The target is a thioredoxin from Eubacteriaceae, and the binder is a nanobody.

Target sequence: MKQFRDISDIKEAICQDNFFILVFSSSNCNVCISVKENIQHLLNKYPYLNFYQVPIDELPAASGDFLVFTVPTVALFHQGKEVYRASRFIPFKELEDKILFYNENL

Starting nanobody: QVQLQESGGGLVQAGGSLRLSCAASGRTDSIEYIGWFRKAPGKEREFVAAINWSDDSTYYADSVKGRFAFSRDNAKNTVYLQMNSLKPEDTAVYYCVALTVSTDPDDPGKVHFYWGQGTQVTVSS

Predicted structure:
């Protein structure tokens, strides 16, 4: 899972990607640990899908730019538009269903 | 749809206090979070504080922890941000923002954001 340390790098990377997930996290977030483990499982299952980690404690401007209210937050993007978001307790079955739906419509 | 109306901004001396209010109306049953974001001239917009609509859990930016307190009046669908020990760097337009999640069977889980018009907070040194 690619990790960003500069908000301009995030914007540049996602500008060229048509199907990806942003994962907003922080170092003091115990729930983020289990979310990262589940995200790694999805990465192994869907290798065509890119995941980008955004550490908001290191990049607080990302919370303002992406309207992140809490961590962890997972946001799915398809063709430049956010099509799904969940925070805190991520329903991974629902997320996976969205991944499959939008992959069929690429 | 959700409508948000902020109030309570103003001019205050450093070390002082203000209380912001945000009254929510419309389809408030769809709200998952309400939060405050602020924008100062020459700076990027930043997250300030949020409250989870279902369990009243609160979240704060590190820059305001211990000074700001978020609360809710459930009877009036109103949230409050108590801002204490104000500093000149707290000067900004404060926006109340609602995150809603659709339960529409045709569009389940889709997220929408609704914004208030903003309220100015000015902290003089």
């Amino acid at each position: 899972m690619k990790q960003f340390r500069d908000i301009s790098d995030i914007k540049e990377a996602i500008c060229q990607d048509n199907f990806f997930i942003l994962v907003f996290s922080s170092s003091n977030c115990n729930v983020c640990i289990s979310v990262k483990e589940n995200i790694q499982h999805l990465l192994n299952k869907y290798p065509y899908l890119n995941f980008y980690q955004v550490p908001i404690d290191e990049l607080p401007a990302a919370s303002g730019d992406f309207l992140v209210f809490t961590v962890p937050t997972v946001a799915l993007f398809h063709q430049g538009k956010e099509v799904y978001r969940a925070s805190r307790f991520i329903p991974f079955k629902e997320l996976e269903d969205k991944i499959l739906f939008y992959n069929e419509n690429l | 749809q959700v409508q948000l109306q902020e109030s309570g901004g103003g001019l205050v001396q450093a070390g002082g206090s203000l209380r912001l209010s945000c009254a929510a109306s419309g389809r408030t049953d769809s709200i998952e979070y309400i939060g405050w974001f602020r924008k100062a001239p020459g700076k990027e917009r930043e997250f300030v504080a949020a409250i989870n609509w279902s369990d009243d859990s609160t979240y704060y930016a590190d820059s305001v922890k211990g000074r700001f307190a978020f609360s809710r009046d459930n009877a009036k669908n109103t949230v409050y941000l108590q801002m204490n020990s104000l500093k000149p760097e707290d000067t900004a337009v404060y926006y109340c923002v609602a995150l809603t999640v659709s339960t529409d069977p045709d569009d389940p889980g889709k997220v929408h954001f609704y914004w208030g018009q903003g309220t100015q907070v000015t902290v003089s040194s």

The site spans helical, strand and loop segments, including target residues Gly64 to Thr70 and Lys81 to Arg88. Numbering is sequential along each chain, without an antibody scheme. All structures and outcomes here are computed, and none is measured. Each trial mutates the parent, the best binder so far, and is compared with it.

## Trial 1: position 109

Problem: Does tyrosine in place of Gly109, in CDR3, improve binding?

Solution: Yes, predicted binding goes up, and this variant becomes the parent. Glycine only grazes target Tyr84 and Arg85, whereas tyrosine rests against target Tyr84, Glu94 and Lys98. The ring probably covers surface that glycine leaves bare.

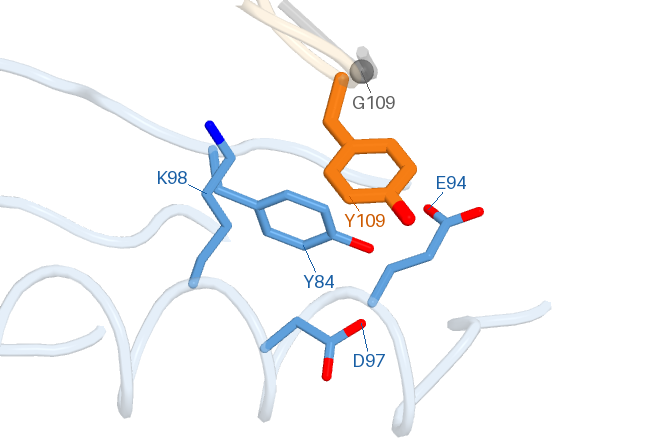
Tyrosine (orange) in place of Gly109 (gray), with target Tyr84, Glu94 and Lys98 (blue). Only one of the repeated predictions is pictured each time, with dashes for its possible hydrogen bonds; some don't hold up in repeat predictions, and the text doesn't count them.

## Trial 2: position 108

Problem: Is valine in place of Pro108, in CDR3, positive, negative or null for affinity?

Solution: Strongly negative, by prediction. Proline's backbone hydrogen-bonds to target Lys98, while the variant cannot be placed reliably. Proline's rigidity may hold the loop in shape.

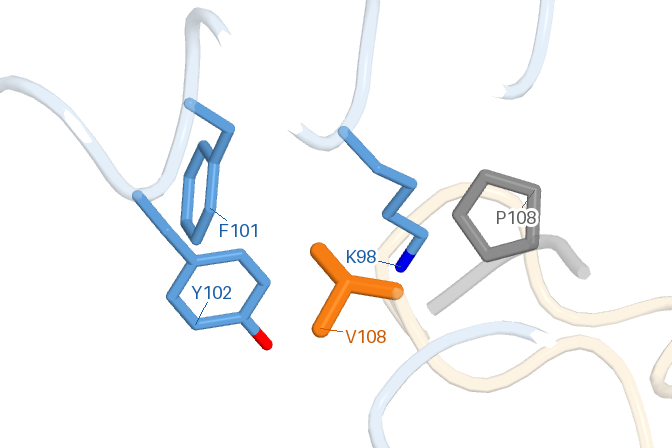
Valine in place of Pro108, overlaid on the parent's pose, with target Lys98, Phe101 and Tyr102.

## Trial 3: position 99

Problem: Would tryptophan in place of Leu99, in CDR3, make binding weaker or stronger?

Solution: Much weaker, the prediction says. Leucine lies against target Phe69, and with tryptophan no dependable binding arrangement emerges. The double ring is probably too bulky here.

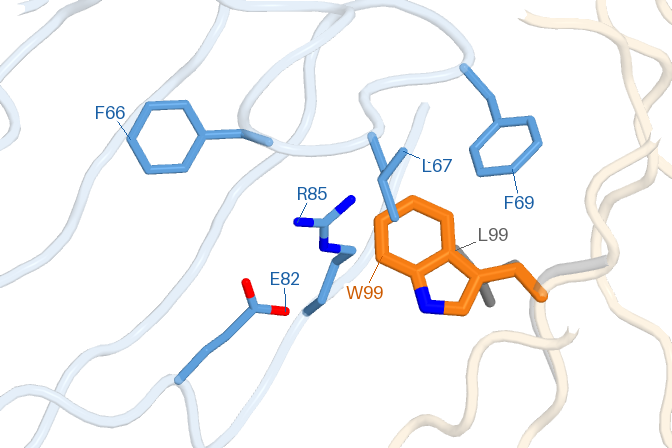
Tryptophan in place of Leu99, overlaid on the parent's pose, with target Leu67, Phe69 and Arg85.

## Trial 4: position 113

Problem: Were the binder to carry asparagine in place of Phe113, in CDR3, how would it fare?

Solution: It is predicted to fare far worse. Phenylalanine covers target Leu67 and Phe69, and without it the modelled complex is uncertain. A short polar side chain probably shields this hydrophobic patch poorly.

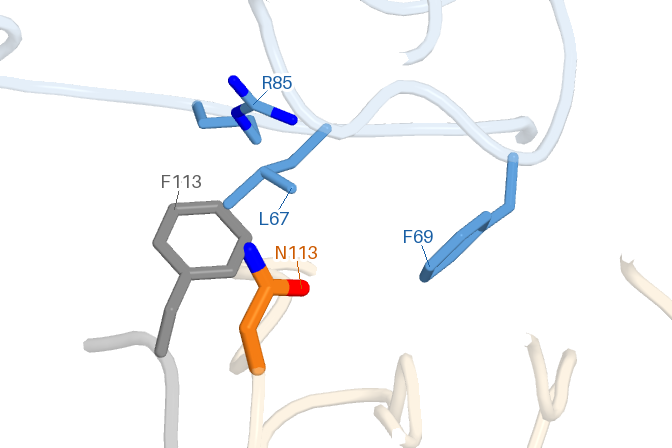
Asparagine in place of Phe113, with target Leu67, Phe69 and Arg85.

## Trial 5: positions 99, 109 and 113

Problem: True or false: isoleucine in place of Leu99, asparagine in place of Tyr109 and arginine in place of Phe113 together favor binding.

Solution: False; they heavily disfavor predicted binding. Isoleucine keeps target Phe69 and adds Leu67 and Arg85. Arginine keeps target Leu67, loses Phe69 and forms a salt bridge with Glu82, though near the like-charged Arg85. Asparagine trades target Tyr84, Glu94 and Lys98 for Lys81. Losing the tyrosine ring is a plausible cause, but no mutation is isolated.

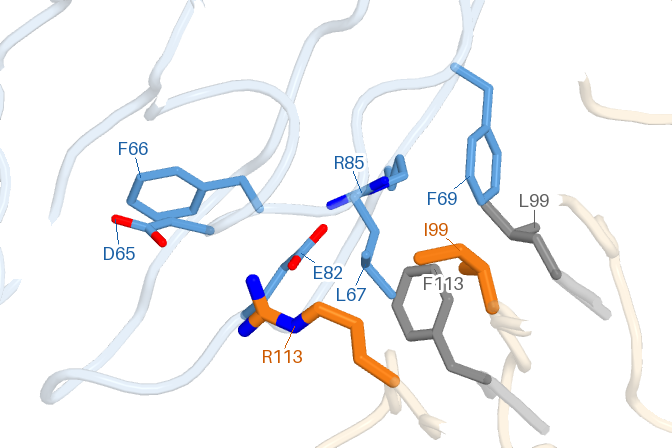
Arginine in place of Phe113 and isoleucine in place of Leu99, with target Leu67, Phe69, Glu82 and Arg85.

## Trial 6: positions 35, 59 and 113

Problem: Do alanine in place of Gly35 (CDR1), aspartate in place of Tyr59 (CDR2) and isoleucine in place of Phe113 strengthen, weaken or preserve binding?

Solution: They greatly weaken it, by this computed estimate. In the parent, Gly35 skims target Phe69, Tyr59 meets target Thr70 and Arg88, and Phe113 covers target Leu67 and Phe69. The variant has no trustworthy placement. Removing both rings may be costly, though the blame cannot be divided.

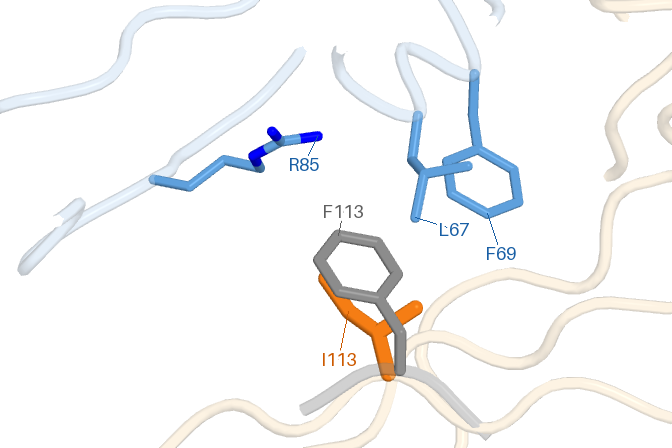
Isoleucine in place of Phe113, overlaid on the parent's pose, with target Leu67, Phe69 and Arg85.

## Trial 7: positions 33, 110 and 113

Problem: Do aspartate in place of Tyr33 (CDR1), glutamate in place of Lys110 (CDR3) and arginine in place of Phe113 improve binding?

Solution: Yes, predicted binding rises, making this the parent. Aspartate keeps target Phe69 but gives up Thr70 and Ser87. Glutamate touches target Lys81, where lysine had no steady partner. Arginine leaves target Phe69, lies along Phe66 and Leu67, and forms a salt bridge with Glu82, despite nearby Arg85.

The pose shifts, and binder Arg45 exchanges its hydrogen bond to target Gly64's backbone for a salt bridge with Asp65. Better charge matching may explain the gain, but the credit belongs to the set.

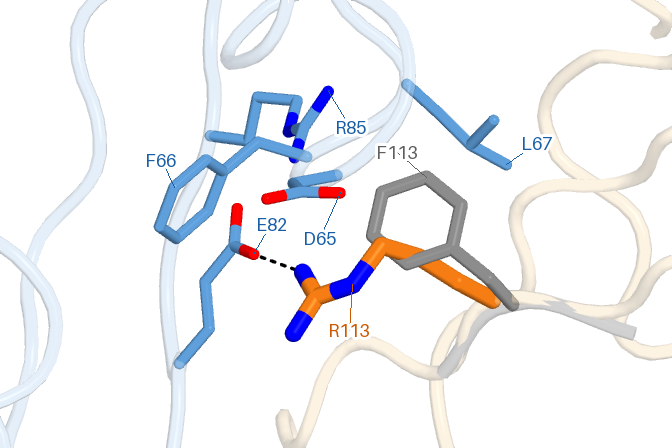
Arginine in place of Phe113, with the old binder overlaid on the new pose, beside target Phe66, Leu67, Glu82 and Arg85.

## Trial 8: position 98

Problem: Is glutamate in place of Ala98, in CDR3, positive, negative or null for affinity?

Solution: Very negative, by prediction. Alanine only brushes target Leu67, yet the variant finds no reliable fit. That faint contact explains little; the charge may disturb the base of the loop.

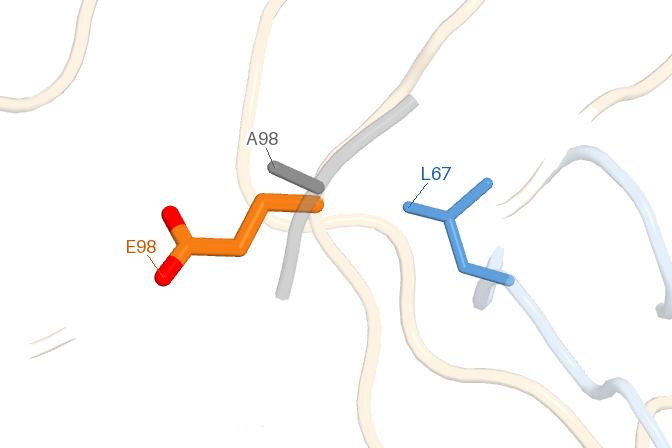
Glutamate in place of Ala98, overlaid on the parent's pose, with target Leu67.

## Trial 9: positions 98, 107 and 114

Problem: Would methionine in place of Ala98, methionine in place of Asp107 and serine in place of Tyr114, all in CDR3, make binding weaker or stronger?

Solution: Probably neither; predicted binding is roughly equal, and the parent stays. Positions 98 and 114 still only graze target Leu67. Position 107 loses its salt bridge with target Lys81, which seems dispensable in this combination.

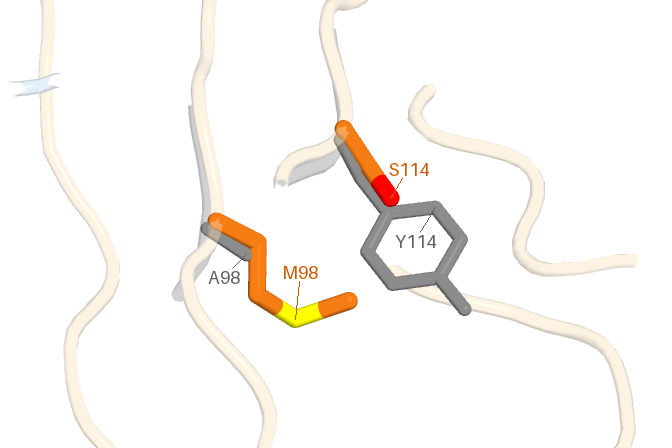
Methionine in place of Ala98 and serine in place of Tyr114, with no target residue near enough to draw.

## Trial 10: positions 50, 57 and 114

Problem: Were the binder to carry aspartate in place of Ala50 and isoleucine in place of Ser57, both in CDR2, plus tryptophan in place of Tyr114, how would it fare?

Solution: It is expected to be on par with the parent, which is kept. Position 50 still touches target Phe69, position 57 loses its faint contact with target Arg88, and position 114 remains marginal to target Leu67. Binder Val111 gains target Tyr84 while binder Tyr59 loses target Thr70, changes that may cancel.

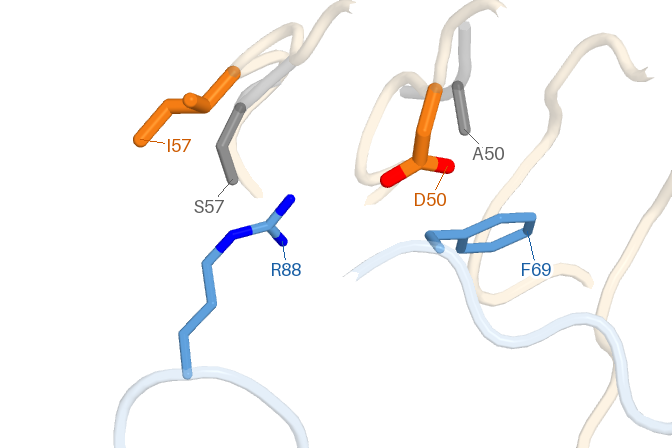
Aspartate in place of Ala50 and isoleucine in place of Ser57, with target Phe69 and Arg88.

## Trial 11: position 109

Problem: True or false: lysine in place of Tyr109 favors binding.

Solution: False; it disfavors predicted binding. Tyrosine now rests on target Lys98 and Phe101, while lysine merely skims target Val83. Binder Asp107 also loses its salt bridge with target Lys81. A flexible, positive chain probably suits this lysine-flanked surface less than a ring does.

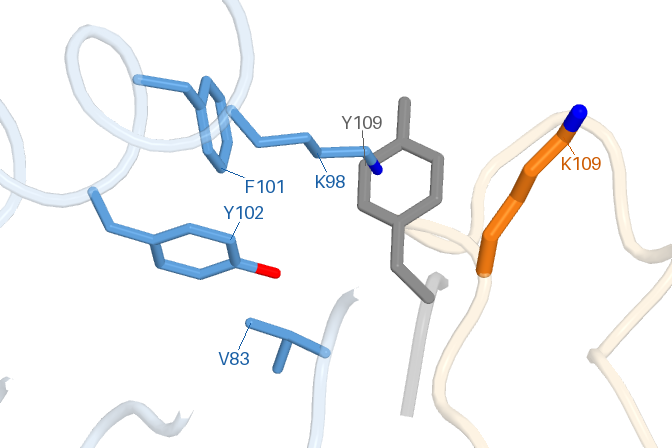
Lysine in place of Tyr109, with target Val83, Lys98 and Phe101.

## Trial 12: position 111

Problem: Does glutamate in place of Val111, in CDR3, strengthen, weaken or preserve binding?

Solution: It sharply weakens binding, by this computed estimate. Valine nestles against target Glu82, and their backbones hydrogen-bond. The variant's placement is uncertain, plausibly because glutamate repels Glu82 and upsets that pairing.

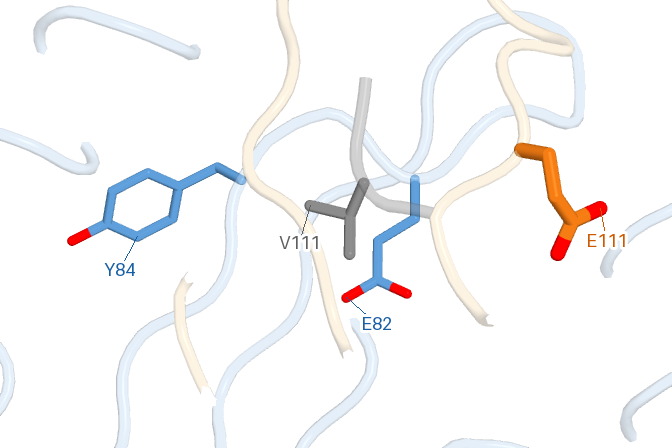
Glutamate in place of Val111, overlaid on the parent's pose, with target Glu82 and Tyr84.

## Trial 13: position 109

Problem: Does phenylalanine in place of Tyr109 improve binding?

Solution: No, predicted binding stays about the same, so tyrosine remains. Phenylalanine keeps target Lys98, although the Phe101 contact lapses. Given the results with glycine and lysine, the ring appears to matter more than the hydroxyl.

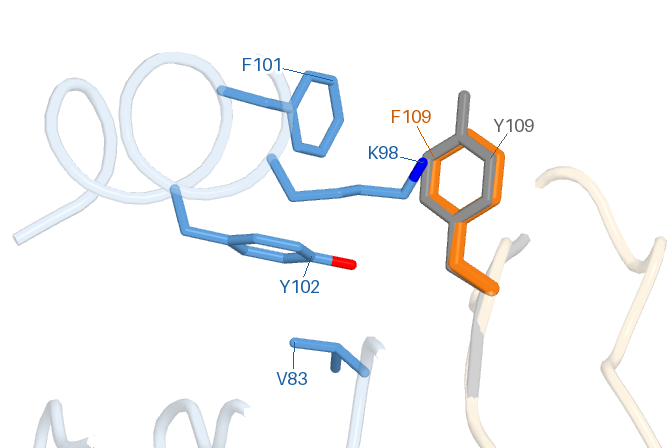
Phenylalanine in place of Tyr109, with target Lys98 and Phe101.

## Trial 14: position 113

Problem: Is tryptophan in place of Arg113 positive, negative or null for affinity?

Solution: Severely negative, by prediction. Arginine contacts target Phe66 and Leu67 and pairs with Glu82, whereas tryptophan yields no credible complex. Since phenylalanine served earlier, excess bulk may matter alongside the lost salt bridge.

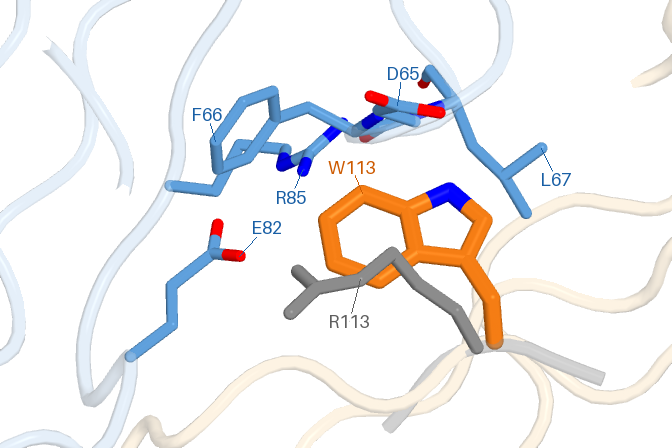
Tryptophan in place of Arg113, overlaid on the parent's pose, with target Phe66, Leu67 and Glu82.

## Trial 15: position 99

Problem: Would isoleucine in place of Leu99 make binding weaker or stronger?

Solution: Stronger, the prediction says, and this becomes the parent. Both side chains touch target Leu67, Phe69 and Arg85, so the contacts do not explain the gain. Isoleucine's branching may fit more snugly. This suggests it is not the cause of the drop in trial 5.

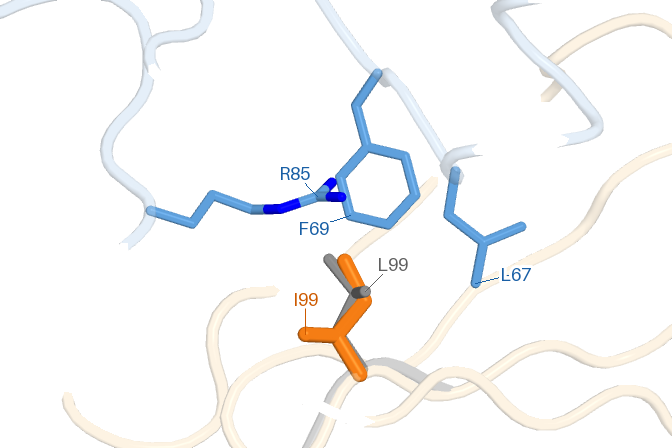
Isoleucine in place of Leu99, with target Leu67, Phe69 and Arg85.

## Trial 16: position 59

Problem: Were the binder to carry arginine in place of Tyr59, how would it fare?

Solution: It is predicted to fare worse than the parent. Tyrosine lies against target Thr70 and Arg88. Arginine keeps Thr70 but brings positive charge near Arg88, probably replacing a useful contact with repulsion.

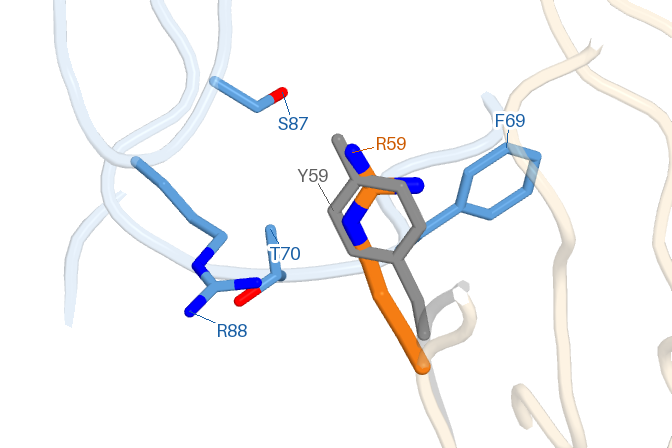
Arginine in place of Tyr59, with target Thr70 and Arg88.

## What this target wants

The best design comes from trial 15 and carries Asp33, Ile99, Tyr109, Glu110 and Arg113. It is predicted to bind far better than the start, with a confidently modelled interface.

Final sequence: QVQLQESGGGLVQAGGSLRLSCAASGRTDSIEDIGWFRKAPGKEREFVAAINWSDDSTYYADSVKGRFAFSRDNAKNTVYLQMNSLKPEDTAVYYCVAITVSTDPDDPYEVHRYWGQGTQVTVSS

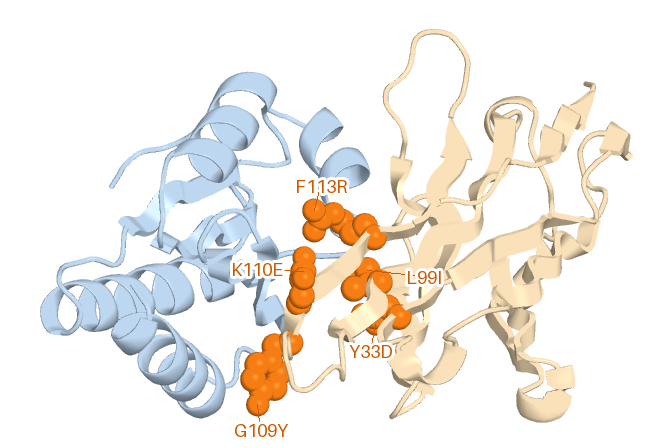
The final complex, with the target pale blue, the binder pale orange and the mutated side chains as orange spheres.

The predictions favor hydrophobic cover for target Leu67 and Phe69, supplied by binder Ile99 and Val97 and framework Phe37, Phe47 and Trp115. In CDR3 they favor Pro108, an aromatic ring at 109 against target Lys98, and Val111 paired with target Glu82. Tyr59 suits target Thr70 and Arg88. Binder Arg113 and Arg45 meet target Glu82 and Asp65, although Arg113 is favored only as part of a set with Asp33 and Glu110.

The predictions disfavor tryptophan at binder positions 99 and 113, asparagine at 113, valine at 108, glutamate at 98 or 111, and positive charge at 59 or 109, where the target is already positive.